# Substitutions in a minibinder against a DRTGG domain-containing protein

The target was a DRTGG domain-containing protein from the Terrabacteria group.

Target sequence: MTLAEAIEVLQAETVVPAPEGDRELAAGFASDLMSDVLAFARQDTLLLTGLATDQTIRTAAVRHLAAVVVVADKEVSSDMLEAAREEDIPLCRTAMSKFAACGRLWEKGLSAVENGKPRDA

Starting binder sequence: HSSFSEEEFEELKRRFVVRAKQIAEVFNKMDLSEEELEEAKEFAAEVVANDFMSSVSNFSEEELEELYEELLEALQ

The two are predicted to dock like this:
Amino acid sequence: MTLAEAIEVLQAETVVPAPEGDRELAAGFASDLMSDVLAFARQDTLLLTGLATDQTIRTAAVRHLAAVVVVADKEVSSDMLEAAREEDIPLCRTAMSKFAACGRLWEKGLSAVENGKPRDA
Amino acid sequence: HSSFSEEEFEELKRRFVVRAKQIAEVFNKMDLSEEELEEAKEFAAEVVANDFMSSVSNFSEEELEELYEELLEALQ
């Protein structure tokens, strides 16, 4: 699944686009706890979250996530927007709840992080 | 004190310290320079502390300082 396909599935608004146009998604991960994201997400994961903050973007940057989707039509602060541009993290919004967004992506075949192959030790 | 009993506070803190150790294991496997690793660990301590604060309605400044010190140690 590509980011463009995920945006269509979620009927999402693009706030900050991918600089290279589009990208592949290795998995999906949903959490409002950024410590869970740091511990359990992996490279090229699509993050679905209700936490619309600059810390969310910095977390995504540290873990090299594919993009961040803000759920439940929550507003993107100016700090979050600036962080997304600085870190080159694609940022999208959807009106869907976190559960609905996850369900739609799952139906279209997006894998969970548990189904990904481990990285080299 | 917080709105928690002392036992509940220590149990919650232990869970966040475990999370910090899990994050350190991830960072140590990443190909990071020494400076990048130190910066990532300091950021992770802030992230874990913020998650704790969102989970607890009341805590003292001293309790928060103790938590932060334990998180930094767990991340080393």

All structures and binding outcomes described here were computed from models of the complex rather than measured.

## Trial 1: M30V and V47Q

Binder Met30, in a loop, grazed target Val62, Arg63 and His64, while Val47, in helix 2, packed against target Met34, Ser35, Leu38 and Gln55. Placed in the starting design, M30V and V47Q shifted predicted binding very unfavorably.

Val30 only brushed Arg63, and Gln47 kept Met34 and Leu38 but lost Ser35 and Gln55. A longer, polar side chain may have fitted this partly hydrophobic site poorly, although M30V could also have contributed.

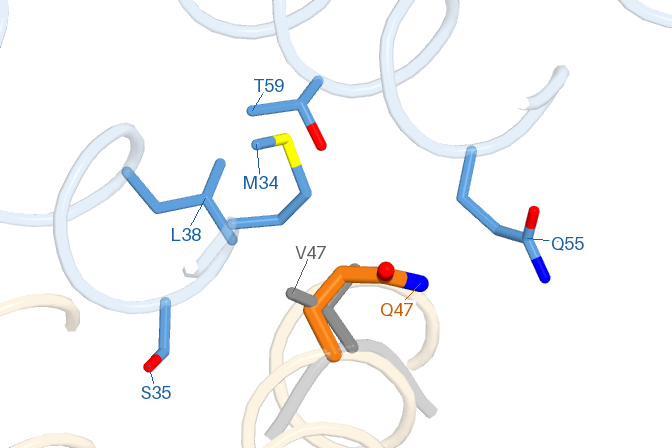
Binder V47Q with target Met34, Ser35, Leu38, Gln55 and Thr59; in the close-ups, the old side chain is gray, the new one orange and target residues blue. The close-ups each come from a single predicted structure, whose polar contacts are dashed; the text counts only contacts that most of the models share.

## Trial 2: R19Y and A44M

Binder Arg19, in helix 1, formed a salt bridge with target Asp36 and packed against Ser35 and Phe40. Ala44, in helix 2, lay at the edge of target Leu38. After R19Y and A44M, the binder was predicted to hold the target far more loosely than the starting design did.

No reliable binding arrangement emerged. Tyrosine cannot supply the positive charge that paired with Asp36, and methionine may have crowded the space beside Leu38.

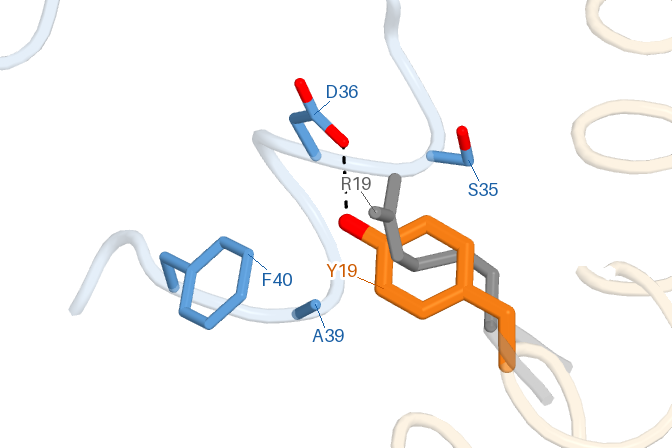
Binder R19Y with target Ser35, Asp36, Ala39 and Phe40.

## Trial 3: I23L and F43E

Binder Ile23, in helix 1, rested on target Ser35, Leu38 and Ala39. Phe43, in helix 2, covered target Gln55, Arg58, Thr59 and Val62. Together, I23L and F43E greatly weakened predicted affinity.

Leu23 lost Ser35. Glu43 formed a salt bridge with Arg58 and still reached Val62, but left Gln55 and Thr59. Binder Arg19 gained hydrogen bonds to Ser35 and packing on Ala39. The new polar contacts probably could not replace the surface that the aromatic ring had buried.

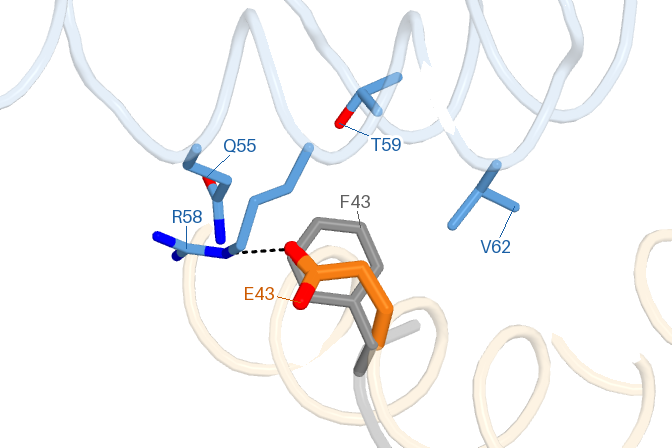
Binder F43E with target Gln55, Arg58, Thr59 and Val62.

## Trial 4: R19H, M30I, E46M and V48I

Binder Arg19 paired with target Asp36, and Met30 skimmed Val62, Arg63 and His64. In helix 2, Glu46 and Val48 lightly touched target Gln55 and Ser35, respectively. The prediction for the four substitutions was sharply reduced binding.

His19 hydrogen-bonded to Ser35 and Asp36 and kept its packing, but the salt bridge was gone. Ile30 and Ile48 stayed marginal, and Met46 made no lasting contact. Histidine, like tyrosine, is mostly uncharged at neutral pH, so both trials were consistent with a need for positive charge at position 19, though neither isolated it.

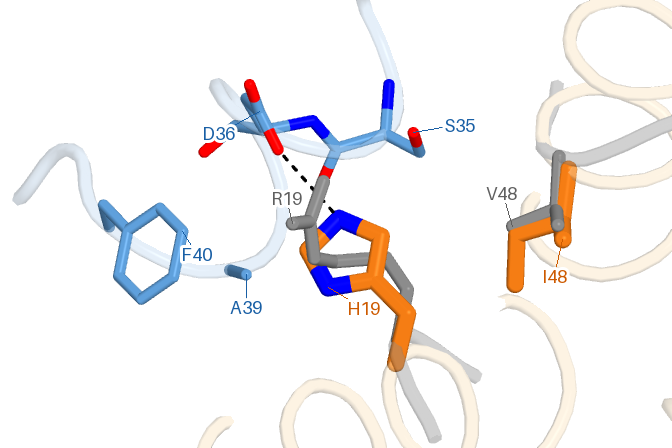
Binder R19H and V48I with target Ser35, Asp36, Ala39 and Phe40.

## Trial 5: S55I and E73K

Neither binder Ser55, in helix 2, nor Glu73, in helix 3, made steady contact with the target. In predicted binding, S55I with E73K was an improvement on the starting design, and this variant became the best design so far.

The new residues also lacked steady contacts, so the interface offered no direct explanation. An effect on the binder's own helices or overall charge was possible.

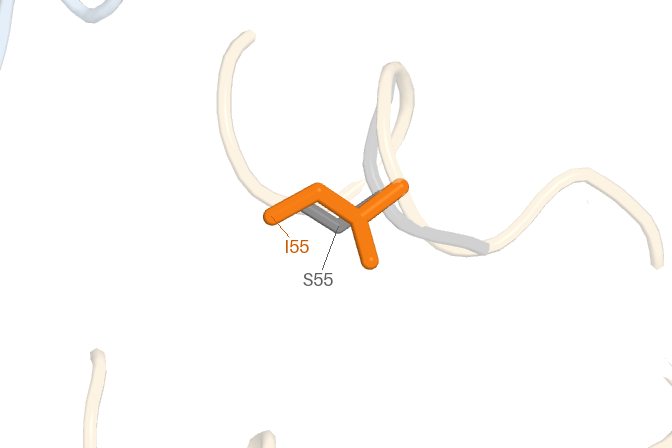
Binder S55I, with no target residue near enough to be drawn.

## Trial 6: V26A, A40Y, E46D and F59A

Binder Val26, in helix 1, packed against target Arg63, and Glu46 grazed Gln55. Ala40, in helix 2, and Phe59, in a loop, had no lasting target contact. The mutant showed enhanced predicted binding, and all four substitutions were carried forward.

Tyr40 now packed on target Val62, while Ala26 lay lightly against Leu38, Ala39 and Arg63. Binder Gln22 packed on target Phe40, as in the starting design. Asp46 remained marginal and Ala59 made no steady contact. Extra aromatic cover for Val62 was a plausible benefit, as was a smaller residue at position 26, but neither was tested alone.

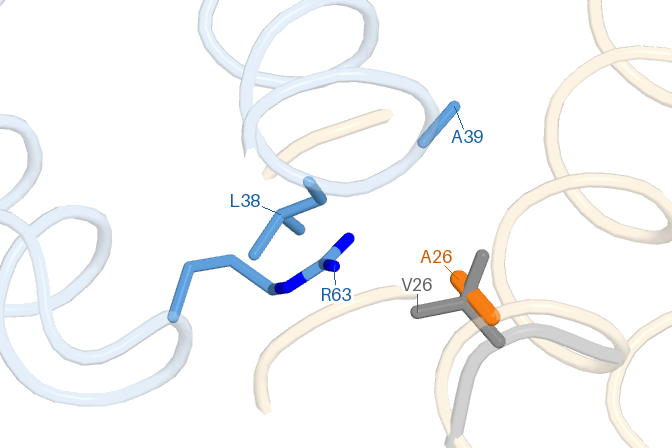
Binder V26A with target Leu38, Ala39 and Arg63.

## Trial 7: E7K and D46E

Binder Glu7, in helix 1, had no steady target contact, and Asp46 just reached target Gln55. Placed in the best design so far, E7K and D46E left predicted binding about where it was, and were not kept.

Lys7 stayed off the interface and Glu46 again only brushed Gln55. Either acidic residue seemed acceptable at position 46, suggesting that E46D had contributed little to the preceding gain.

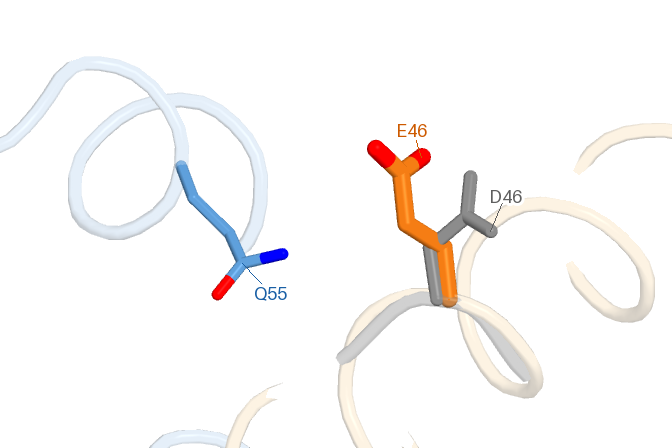
Binder D46E with target Gln55.

## Trial 8: Q22Y, M30F, Y40F and V47Y

Binder Gln22, in helix 1, packed on target Phe40, Tyr40 on Val62, and Val47 on Met34, Ser35, Leu38 and Gln55. Met30 was peripheral. After these substitutions, the modeled binder held the target much more loosely than the best design so far, and it adopted a different pose.

Tyr22 occupied the Gln55, Arg58, Thr59 and Val62 patch, hydrogen-bonding to Thr59. Phe30 met Met34, Leu38 and Gln55, binder Phe40 met Leu38, and Tyr47 reached Val62 and hydrogen-bonded to Glu87. The added bulk may have been incompatible with the original fit. Tyrosine and glutamine at position 47 were both larger and more polar than valine.

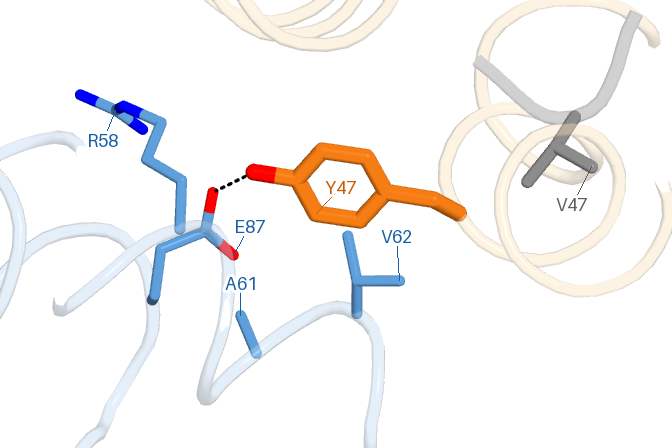
Binder V47Y with target Arg58, Ala61, Val62 and Glu87, the previous binder being superimposed on the new pose.

## Trial 9: Q22E, F27P, D46Y and D51N

Binder Gln22 contacted target Phe40, Phe27 in helix 1 packed against Leu38 and Val62, and Asp46 skimmed Gln55. Asp51, in helix 2, packed on target Leu33 and hydrogen-bonded to the backbone of Met34 and Ser35 and to the Ser35 side chain. The substitutions severely weakened predicted affinity.

The complex could not be modeled with confidence. Proline would remove an aromatic contact and probably distort helix 1. Asparagine would lack the negative charge that suits the backbone amides at the start of a target helix.

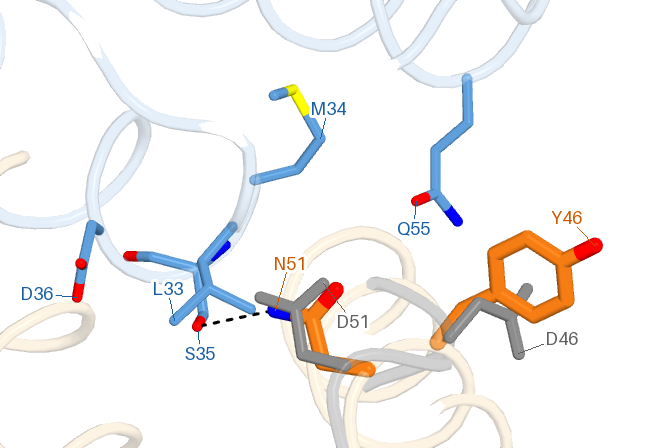
Binder D51N and D46Y with target Leu33, Met34, Ser35, Asp36 and Gln55.

## Trial 10: D46E, A49L, N50D and E62D

Binder Asp46 and Asn50, in helix 2, both lightly touched target Gln55. Ala49, in the same helix, and Glu62, in helix 3, made no steady contact. The set was predicted to do essentially nothing to binding and was not retained.

Asp50 hydrogen-bonded to Gln55 and binder Glu39 gained a salt bridge with target Arg58, while the other substituted positions engaged the target no more than before. Such polar contacts at the rim may yield little because water competes for the same groups.

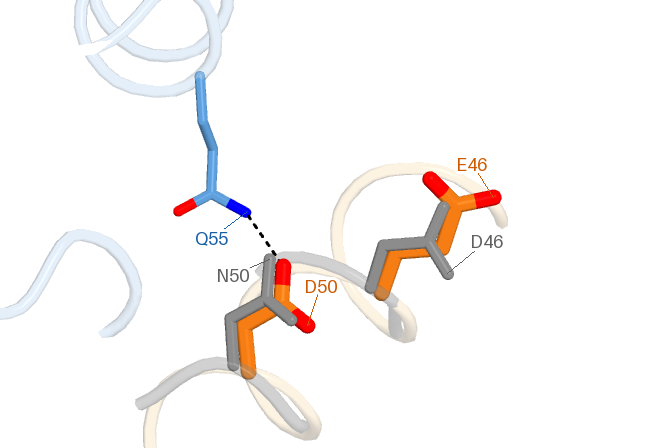
Binder N50D and D46E with target Gln55.

## Trial 11: E25A, K29G, D31G and E70R

Binder Glu25 and Lys29 in helix 1, Asp31 in the following loop, and Glu70 in helix 3 all lacked lasting target contacts. The variant was a large predicted regression from the best design so far.

None of the new residues engaged the target. Binder Arg19 lost its packing on Phe40 and gained a hydrogen bond to Ser35, on which Asp51 now packed. These shifts hardly explained so large a loss. The glycines may have loosened the turn that positions helix 1 against helix 2.

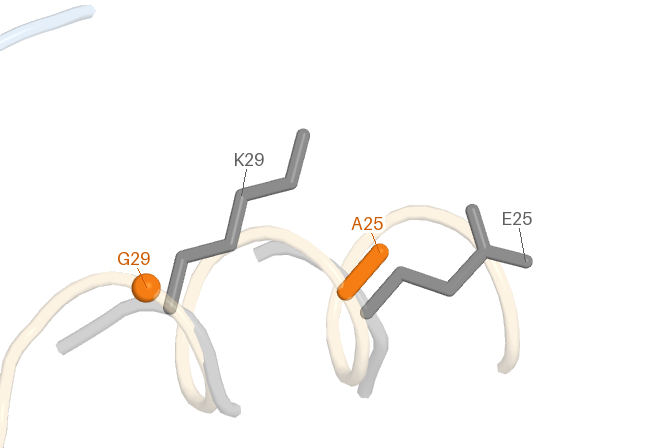
Binder K29G and E25A, with no target residue near enough to be drawn.

## Trial 12: Y40R and F43V

Binder Tyr40 packed on target Val62, and Phe43 spanned Leu38, Gln55, Arg58, Thr59 and Val62. The Y40R/F43V mutant showed greatly diminished predicted binding.

Arg40 kept the packing on Val62 and added hydrogen bonds to its backbone and to His64, against which binder Met30 also settled. Val43 reached only Val62. As with F43E, new polar contacts apparently failed to offset the missing ring. Since valine is nonpolar, size seemed to matter at position 43 as well as hydrophobicity.

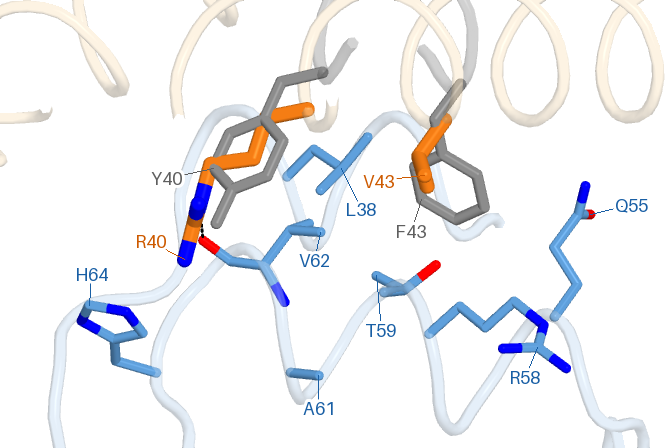
Binder F43V and Y40R with target Leu38, Gln55, Arg58, Thr59, Ala61, Val62 and His64.

## Trial 13: Q22F and F27W

Binder Gln22 lay against target Phe40, and Phe27 against Leu38 and Val62. In the best design so far, Q22F and F27W shifted predicted binding strongly in the unfavorable direction.

Phe22 still packed on Phe40, but Trp27 had no steady target contact. Binder Arg19 lost Phe40 and gained a hydrogen bond to Ser35. Tryptophan may have been too large for the site that phenylalanine had filled, and Phe22 may have displaced Arg19.

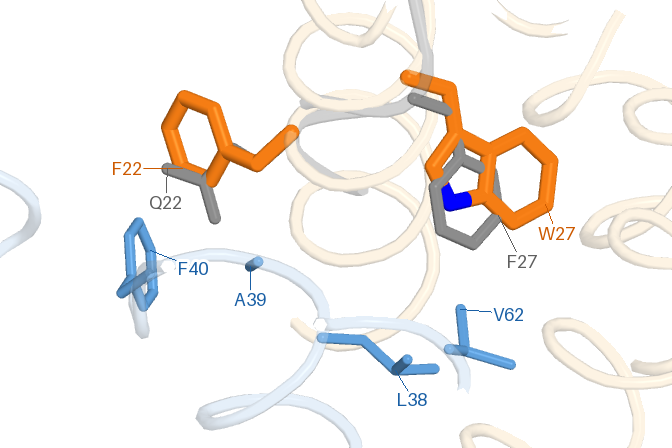
Binder Q22F and F27W with target Leu38, Ala39, Phe40 and Val62.

## Trial 14: F16M, I23S, M30W and N50Q

Binder Ile23 packed on target Ser35, Leu38 and Ala39. The other positions were marginal, with Phe16 in helix 1 near Ser35, Met30 near Val62, Arg63 and His64, and Asn50 near Gln55. After the substitutions, the binder was expected to hold the target far less tightly than the best design so far.

No dependable pose was obtained. A small, polar serine at position 23 probably left a gap over Leu38 and Ala39, although the other changes may have shared responsibility.

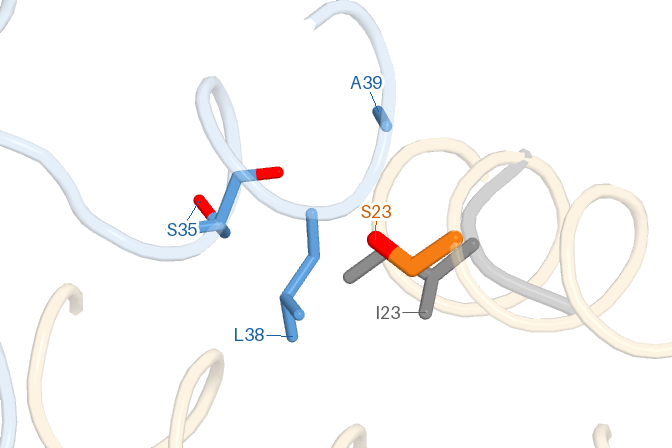
Binder I23S with target Ser35, Leu38 and Ala39.

## Trial 15: L12T and L71V

Binder Leu12, in helix 1, and Leu71, in helix 3, had no steady contact with the target. L12T and L71V improved predicted affinity, giving a new best design so far.

Thr12 and Val71 also stayed off the interface, so contacts did not account for the gain. The smaller side chains might have adjusted how the binder's helices packed together.

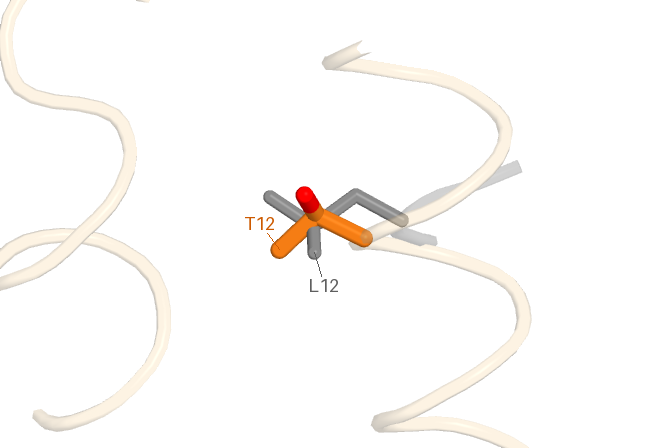
Binder L12T, with no target residue near enough to be drawn.

## Trial 16: A49L and E69A

Binder Ala49, in helix 2, and Glu69, in helix 3, made no lasting target contact. The prediction was no appreciable effect on binding, and the pair was not adopted.

Neither new residue engaged the target. Leucine and alanine both suit helices, and Leu49 had also appeared tolerated in trial 10.

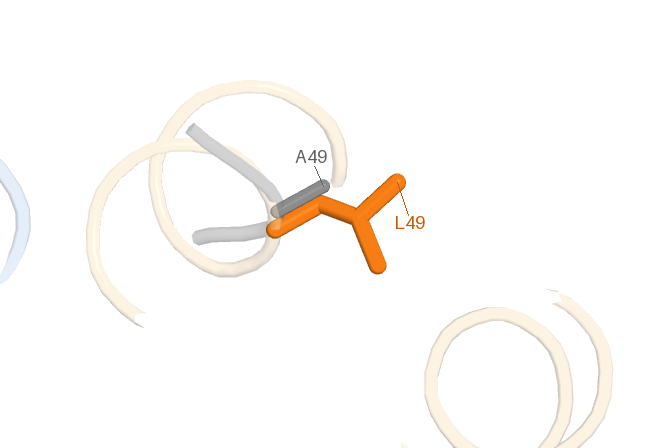
Binder A49L, with no target residue near enough to be drawn.

## Trial 17: I23A, F27V, A44G and I55V

Binder Ile23 packed on target Ser35, Leu38 and Ala39, Phe27 on Leu38 and Val62, and Ile55, by this stage, on Leu33. Ala44 grazed Leu38. In predicted binding, the variant fell far behind the best design so far.

Ala23 lost Ser35, Val27 only brushed Leu38 and Arg63, and Val55 lost Leu33. Gly44 remained marginal, while binder Met30 moved against Arg63 and His64. Shrinking these side chains together probably left the hydrophobic center underpacked, and glycine may have destabilized helix 2.

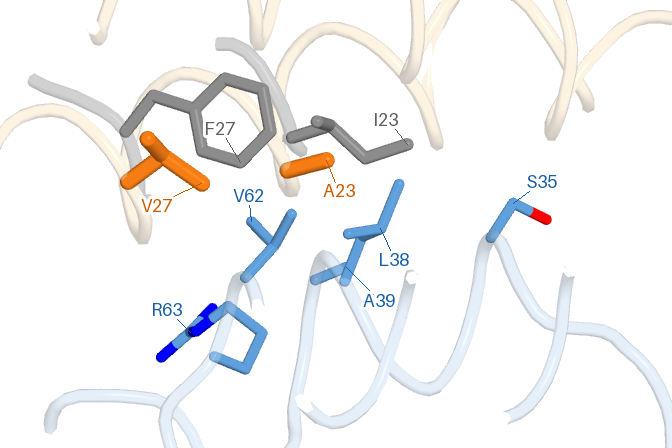
Binder I23A and F27V with target Ser35, Leu38, Ala39, Val62 and Arg63.

## Final design and target preferences

The best design overall came from trial 15 and carried L12T, V26A, A40Y, E46D, S55I, F59A, L71V and E73K. It was predicted to bind far better than the starting design, with a confidently modeled interface.

Final binder sequence: HSSFSEEEFEETKRRFVVRAKQIAEAFNKMDLSEEELEEYKEFAADVVANDFMSIVSNASEEELEELYEEVLKALQ

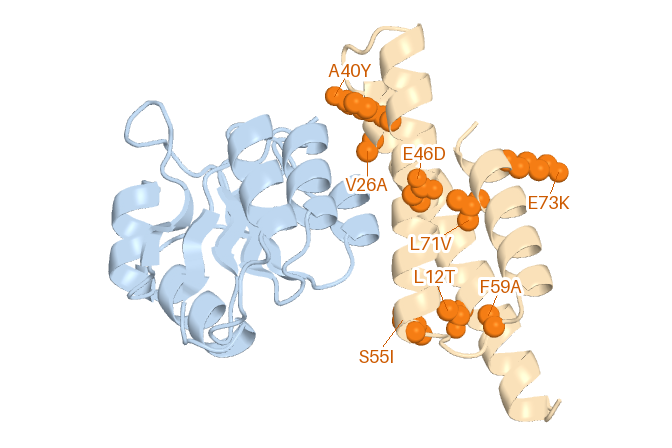
The final complex, with the target in pale blue, the binder in pale orange and side chains that differ from the start as orange spheres.

The predictions favored a closely fitted hydrophobic center over target Leu38 and Val62. On the binder, this meant isoleucine at 23, phenylalanine at 27, a broad aromatic ring at 43 covering Gln55 through Val62, and a compact valine at 47 against Met34 and Leu38. Around that center, they favored a positive Arg19 paired with target Asp36, and an acidic Asp51 bonded to the Met34 and Ser35 backbone. In the final model, binder Gln22 also packed on target Phe40, Ala26 on Ala39, Tyr40 on Val62 and Ile55 on Leu33, while Asn50 hydrogen-bonded to Gln55.

The predictions disfavored variants that shrank, enlarged or added polarity to the central side chains, removed the charge at 19 or 51, or placed proline or glycine in the first two helices and their connecting turn. Additional polar contacts did not make up for lost packing, whereas some changes away from the interface helped for reasons that remained unclear. Because every trial combined substitutions, these preferences for individual positions remain inferences.